Scientist: The target is bacterial large ribosomal subunit protein bL12: MSNVNLDSIVDQLCSLTLMQSSELSKKLEEKLGISAASFLSAAPAAQSAPADDAVSKAAEQTDFNVVLSGFADNSKIAVIKEVRTITSLGLKEAKALVESCPKTIKEAVSKAEAEEIKEKLVAVGAKIDLE

The starting minibinder is: SNSSRRRRRRRLLRRIDRLHRQEMRKLRRSAKKIKREAKRAGGEGEEAQMAALLKLLIVFIILVKKLMKKVAKLMKEYAAN

Predicted starting complex, target first:
Amino acid sequence: MSNVNLDSIVDQLCSLTLMQSSELSKKLEEKLGISAASFLSAAPAAQSAPADDAVSKAAEQTDFNVVLSGFADNSKIAVIKEVRTITSLGLKEAKALVESCPKTIKEAVSKAEAEEIKEKLVAVGAKIDLE
Amino acid sequence: SNSSRRRRRRRLLRRIDRLHRQEMRKLRRSAKKIKREAKRAGGEGEEAQMAALLKLLIVFIILVKKLMKKVAKLMKEYAAN
């Protein structure tokens, strides 16, 4: 019996093209007999189990990307100020980032941090996409 | 105007590639966390490794679904312009 090496599997999955990734994802759902969306949402009884909480936590506590997808025209300055606060960038860098939307503001953040950032930016008139 | 269209298409493809790379980086970080949790929960047993593999595949499916939604949005924006 061969030992399963998760790092090797991850490297193979990451090396797939976009089309290959989509096709494999569909085949995996079919062969495993699961729906990933249903697995996370459709099992209320399983969701109350501690093991399911650990799986959901691992999936949701992965790195999130905070993407600025837009902003209201009259809120540009306020959005730039918040981006500076969140990212610790200088004014010129934050301005360039906001002007380059859609653009990733922050990568590799927890779900809680991503939601906090989203709330702050939405409050000042930004449109934020987490994922 | 063919040059302009080729430039726009290249920008779209680069953005799609970046999104793909971002999701794959999330997969790698998730794999690290899954490995650590599997070791703590079940040690080195076959059941712990199989559960970790299943979790990894589920995360991959979720991340690819999210990626395809983002790509679809970019394709709509590209077609609208």

Where do they meet?

Colleague: The binder's second helix lies against a largely nonpolar target surface, including L6, V10, L13, L18 and L28. Its first helix also reaches the target's polar Q61, D63 and N65. All structures and outcomes here are computed, and none has been tested experimentally.

Scientist: Each trial alters the parent, the best design so far. What about R to Q at position 18 and I to V at 61?

Colleague: The rank is essentially unchanged, so the parent stays. Neither residue at 18 has a steady contact. The smaller V61 still meets the target's L28 and E29, and adds I34.

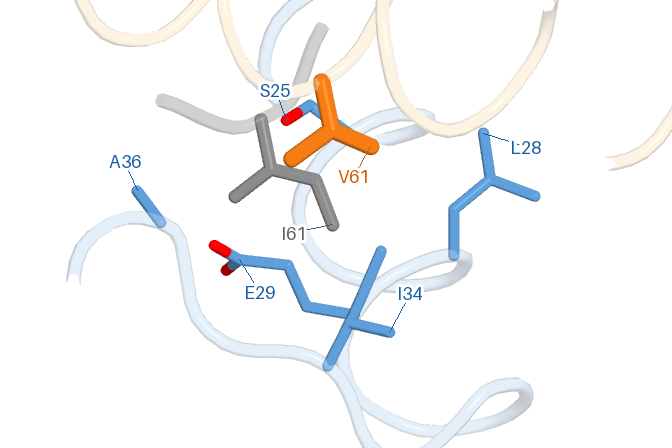
I to V at 61 beside target L28, E29 and I34, with old side chains gray, new ones orange and target residues blue. Dashes in these pictures mark polar contacts in a single prediction; the discussion ignores those that don't recur across predictions.

Scientist: Next, K to F at 35 and L to F at 63?

Colleague: This ranks higher and becomes the parent. Position 35 gives up a salt bridge to the target's D7 but keeps L6 and gains V10, nonpolar neighbours suited to an aromatic ring. F63 reaches the target's A58, where leucine had no stable partner. Either replacement could be responsible.

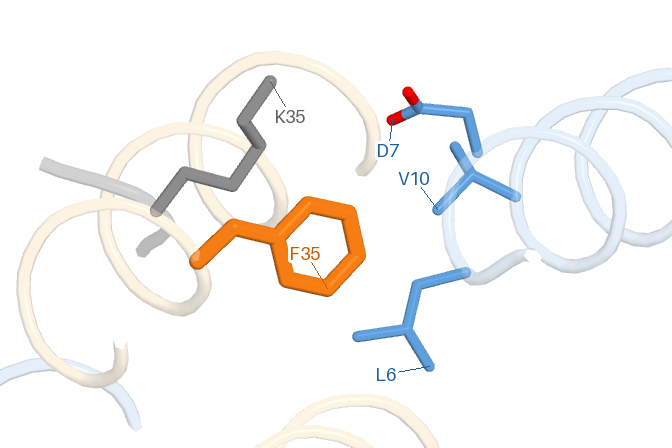
K to F at 35, with target L6, D7 and V10.

Scientist: And K to N at 26 with V to T at 64?

Colleague: The pair is predicted to be harmless, but is not adopted. N26 only grazes the target's D63, which lysine rested against. T64, similar in shape to valine, stays against the target's S21 and S25.

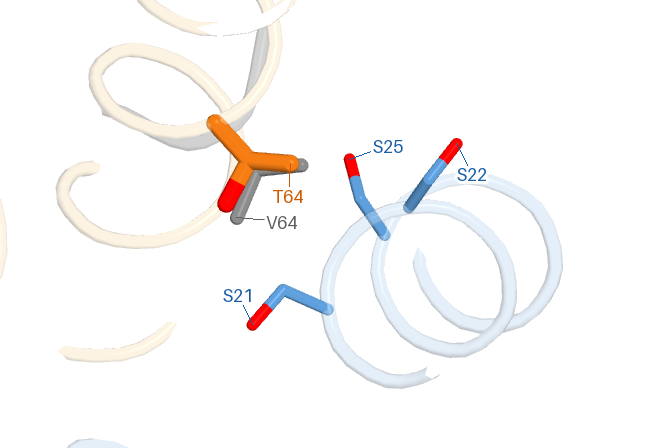
V to T at 64, with target S21, S22 and S25.

Scientist: What if K to N at 26 comes with Q to L at 22?

Colleague: The modelled interaction gets stronger, and both are kept. L22 trades a hydrogen bond to the target's N65 for broad contact with D63, F64, N65 and A108. N26 now hydrogen-bonds to the target's T62 and the backbone of D63. Since N26 brought no gain alongside T64, leucine may be the driver, or the two may cooperate.

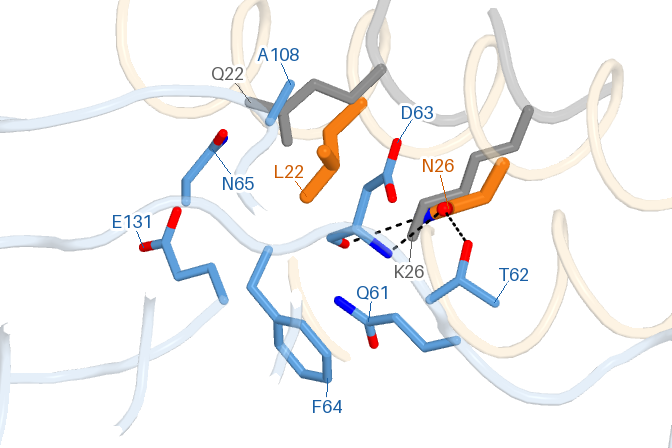
Q to L at 22 and K to N at 26, with target T62, D63, F64, N65 and A108.

Scientist: How about V to T at both 59 and 64?

Colleague: It ranks far lower and is dropped. Position 59 loses hold of the target's A58 and A59, while T64 keeps its serine neighbours. Binder R15 and R18 also lose salt bridges to the target's E131 and E107. T64 was tolerated earlier, so I suspect the hydroxyl at 59 suits those alanines poorly.

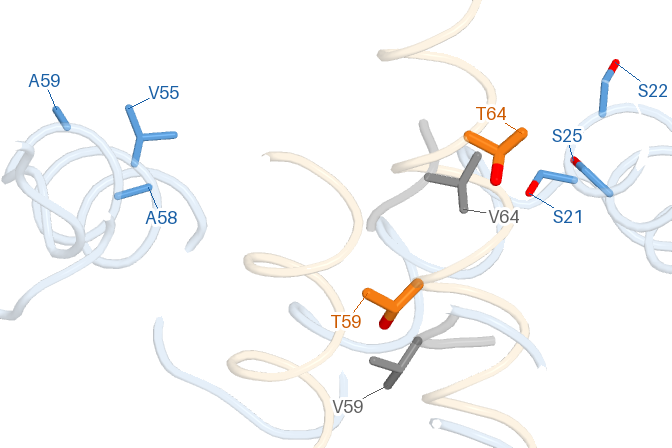
V to T at 59 and 64, with target S21, S25, A58 and A59.

Scientist: N to Q at 26, plus Q to L at 49?

Colleague: That is predicted to bind much worse, so the parent stands. L49 settles against the target's S2 and L6, but Q26 loses the hydrogen bonds to T62 and D63. The first helix also loses contacts with the target's E131. The blame cannot be assigned to either replacement.

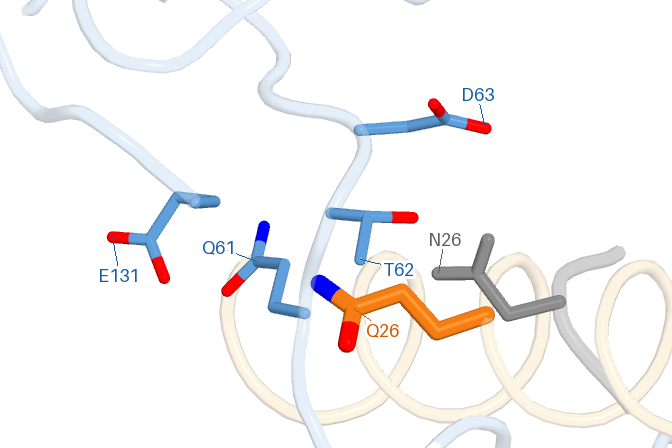
N to Q at 26, with target Q61, T62 and D63.

Scientist: What do L to I at 56 and K to I at 66 do?

Colleague: The modelled interaction gets much weaker, and neither is kept. I56 retains the target's V10 but loses L13, perhaps because it branches closer to the backbone. I66 cannot make lysine's hydrogen bond to the backbone of the target's A59.

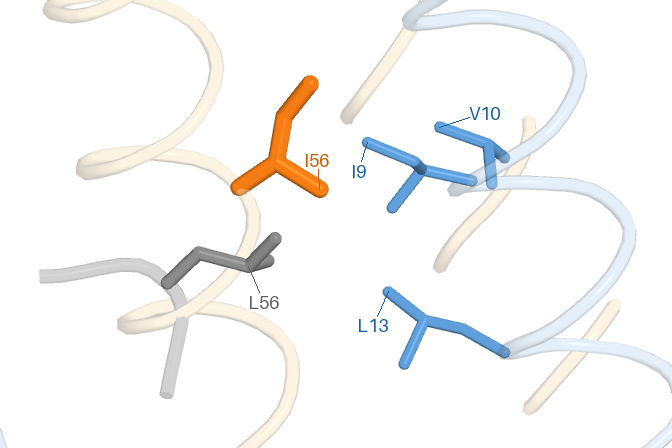
L to I at 56, with target I9, V10 and L13.

Scientist: Then L to A at 27 and I to V at 62?

Colleague: The design ranks far worse and is set aside. In the parent, L27 touches the target's C14, and I62 its L40 and A59. Trimming both may remove needed nonpolar bulk, but the new placement is too uncertain to interpret.

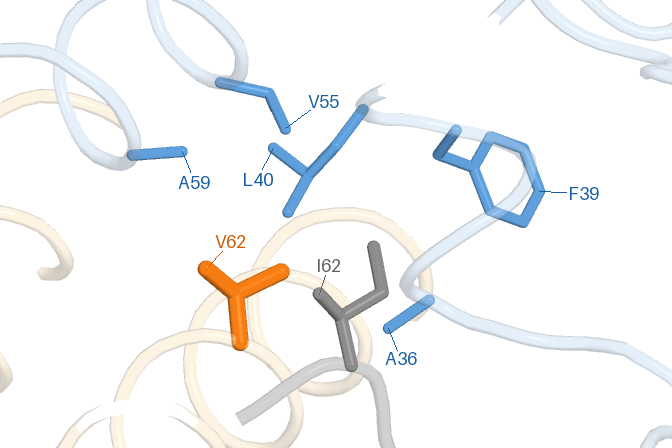
I to V at 62, with target F39, L40 and A59.

Scientist: H to N at 20 together with K to M at 55?

Colleague: They are predicted to be very harmful, and are discarded. H20 hydrogen-bonded to the backbone of the target's L16 and lay against T17, whereas N20 only brushes L16. Position 55 has marginal contact either way. The binder shifts, possibly because histidine helped locate it.

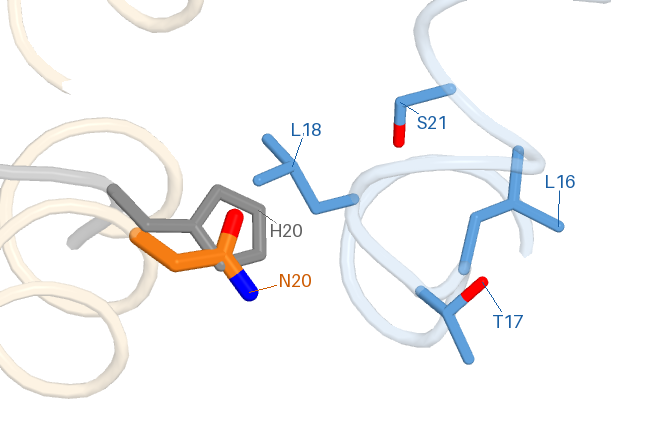
H to N at 20, with target L16, T17 and L18.

Scientist: Suppose N to Q at 26 is paired with V to N at 64?

Colleague: It ranks level with the parent, which remains. This time Q26 preserves the hydrogen bonds to the target's T62 and D63, so either amide can apparently serve. N64 keeps the target's S25 but loses S21.

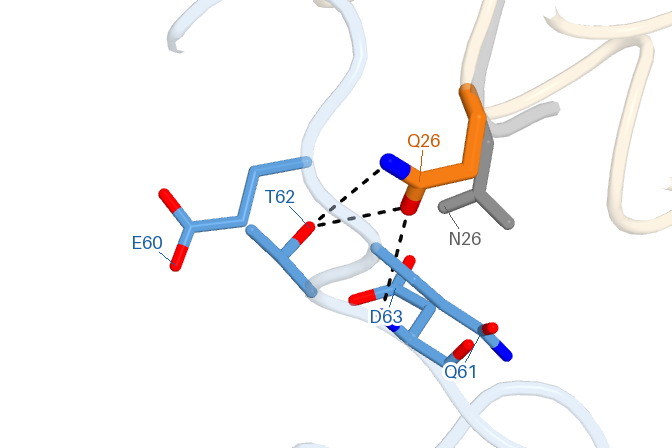
N to Q at 26, with target Q61, T62 and D63.

Scientist: What about M to Y at 24 and F to L at 63?

Colleague: Predicted binding is far worse, so both are dropped. Y24 keeps the target's C14 and adds a hydrogen bond to S21. L63 hardly reaches the target, whereas phenylalanine rested on its A59. Losing that ring may matter, though the bulkier tyrosine could also disturb the fit.

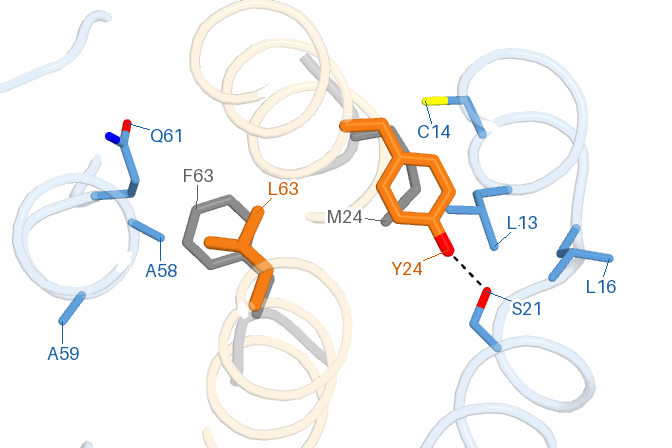
M to Y at 24 and F to L at 63, with target C14, S21, A58 and A59.

Scientist: And R to K at 29 with V to T at 64?

Colleague: This ranks better, giving a new parent. K29 keeps the salt bridge to the target's D63 but loses a hydrogen bond to T62. T64 stays beside the target's S21 and S25, a reasonable setting for a hydroxyl, and binder F60 gains the target's L16. These small differences don't clearly explain the gain.

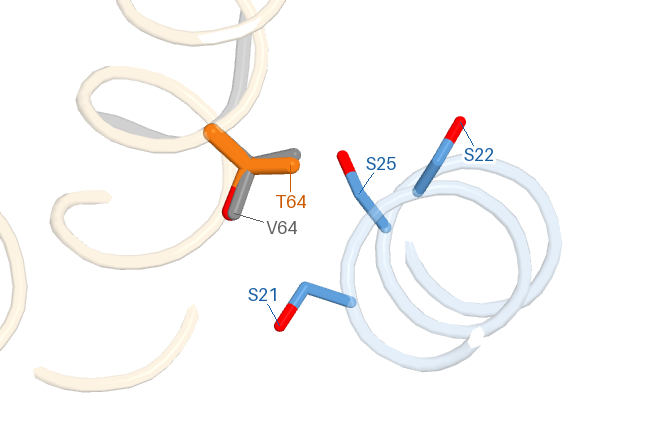
V to T at 64, with target S21, S22 and S25.

Scientist: I to H at 61 and K to I at 66?

Colleague: The modelled interaction weakens sharply, and the parent holds. H61 hydrogen-bonds to the target's S25 but leaves L28, while I66 meets the target's T62. Binder L22 loses the target's F64 and N65. New polar bonds may not repay lost nonpolar contact, though I66 also appeared in an earlier losing pair.

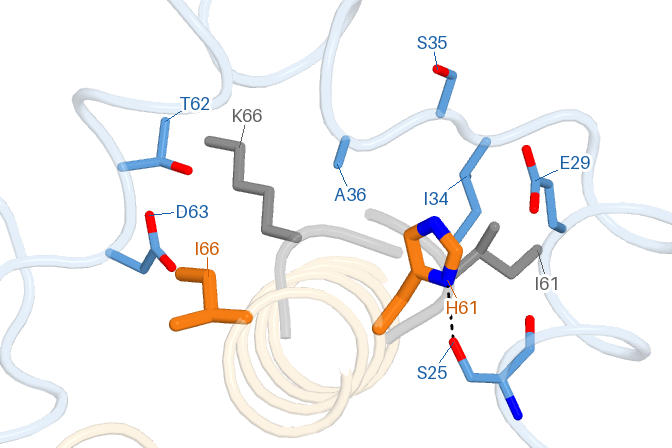
I to H at 61 and K to I at 66, with target S25, E29 and T62.

Scientist: How do R to K at 15 and R to A at 18 fare?

Colleague: They rank much lower and are not retained. The salt bridges from 15 to the target's E131 and from 18 to E107 vanish, and the binder moves. Lysine keeps the charge but may lack arginine's reach, and alanine has neither. Position 18 tolerated glutamine early on, when it had no such bridge.

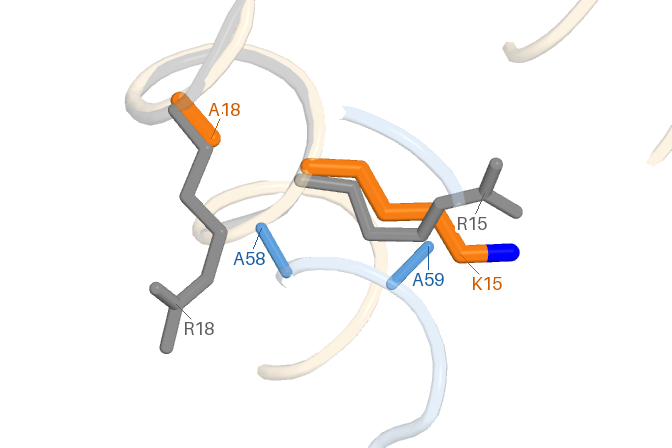
R to K at 15 and R to A at 18 near target A58 and A59, with the old binder laid onto the new pose.

Scientist: R to L at 25, along with K to F at 65?

Colleague: The pair is predicted to be strongly harmful and is left behind. Salt bridges go from 25 to the target's D63 and from 65 to E29. F65 touches the target's A36, A37 and L40, apparently without compensating, and L25 finds no lasting partner.

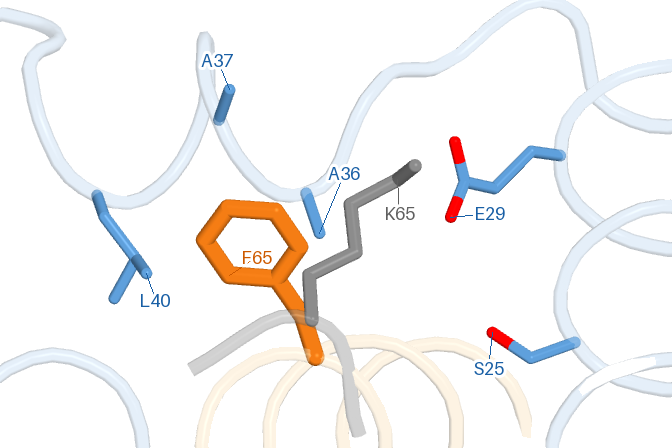
K to F at 65, with target E29, A36, A37 and L40.

Scientist: And L to I at 56 with I to R at 62?

Colleague: It ranks far worse, leaving the parent in place. I56 again loses the target's L13. R62 exchanges nonpolar contact with the target's L40 and A59 for a hydrogen bond to the A59 backbone. The binder shifts, and its salt bridges to the target's E107 and E131 break. Either replacement could be the cause.

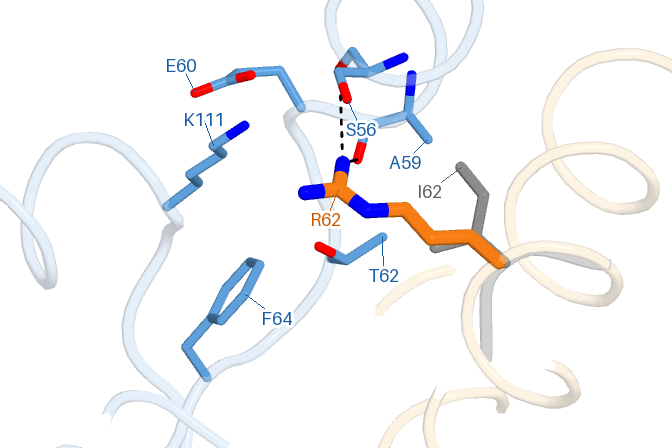
I to R at 62 near target A59, E60 and T62, with the old binder laid onto the new pose.

Scientist: Which design is best overall?

Colleague: The one carrying L22, N26, K29, F35, F63 and T64. It ranks far higher than the start, with a confidently predicted interface: SNSSRRRRRRRLLRRIDRLHRLEMRNLRKSAKKIFREAKRAGGEGEEAQMAALLKLLIVFIIFTKKLMKKVAKLMKEYAAN

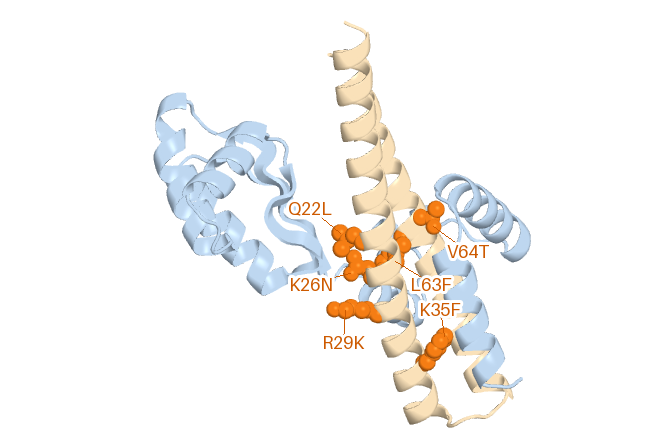
The final complex, target pale blue and binder pale orange, with side chains that differ from the start as orange spheres.

Scientist: So what does this target want?

Colleague: The predictions favor a broad nonpolar face. Binder F35, L56 and F60 cover the target's L6, V10, L13 and L28, while V59, I62 and F63 gather around its A59. Binder L22 lies by the target's F64 and A108, and H20 bonds to its L16 backbone. Position 26 suits an amide, and 64 accepts a small polar side chain. Positive residues meet the target's acids: R15 with E131, R18 and R21 with E107, R25 and K29 with D63, and K65 with E29.

Since replacements came in pairs, the cautions are tentative. The predictions argue against shrinking the nonpolar side chains, putting polar ones at 59, 61 or 62, using isoleucine at 56 or 66, or giving up those salt bridges.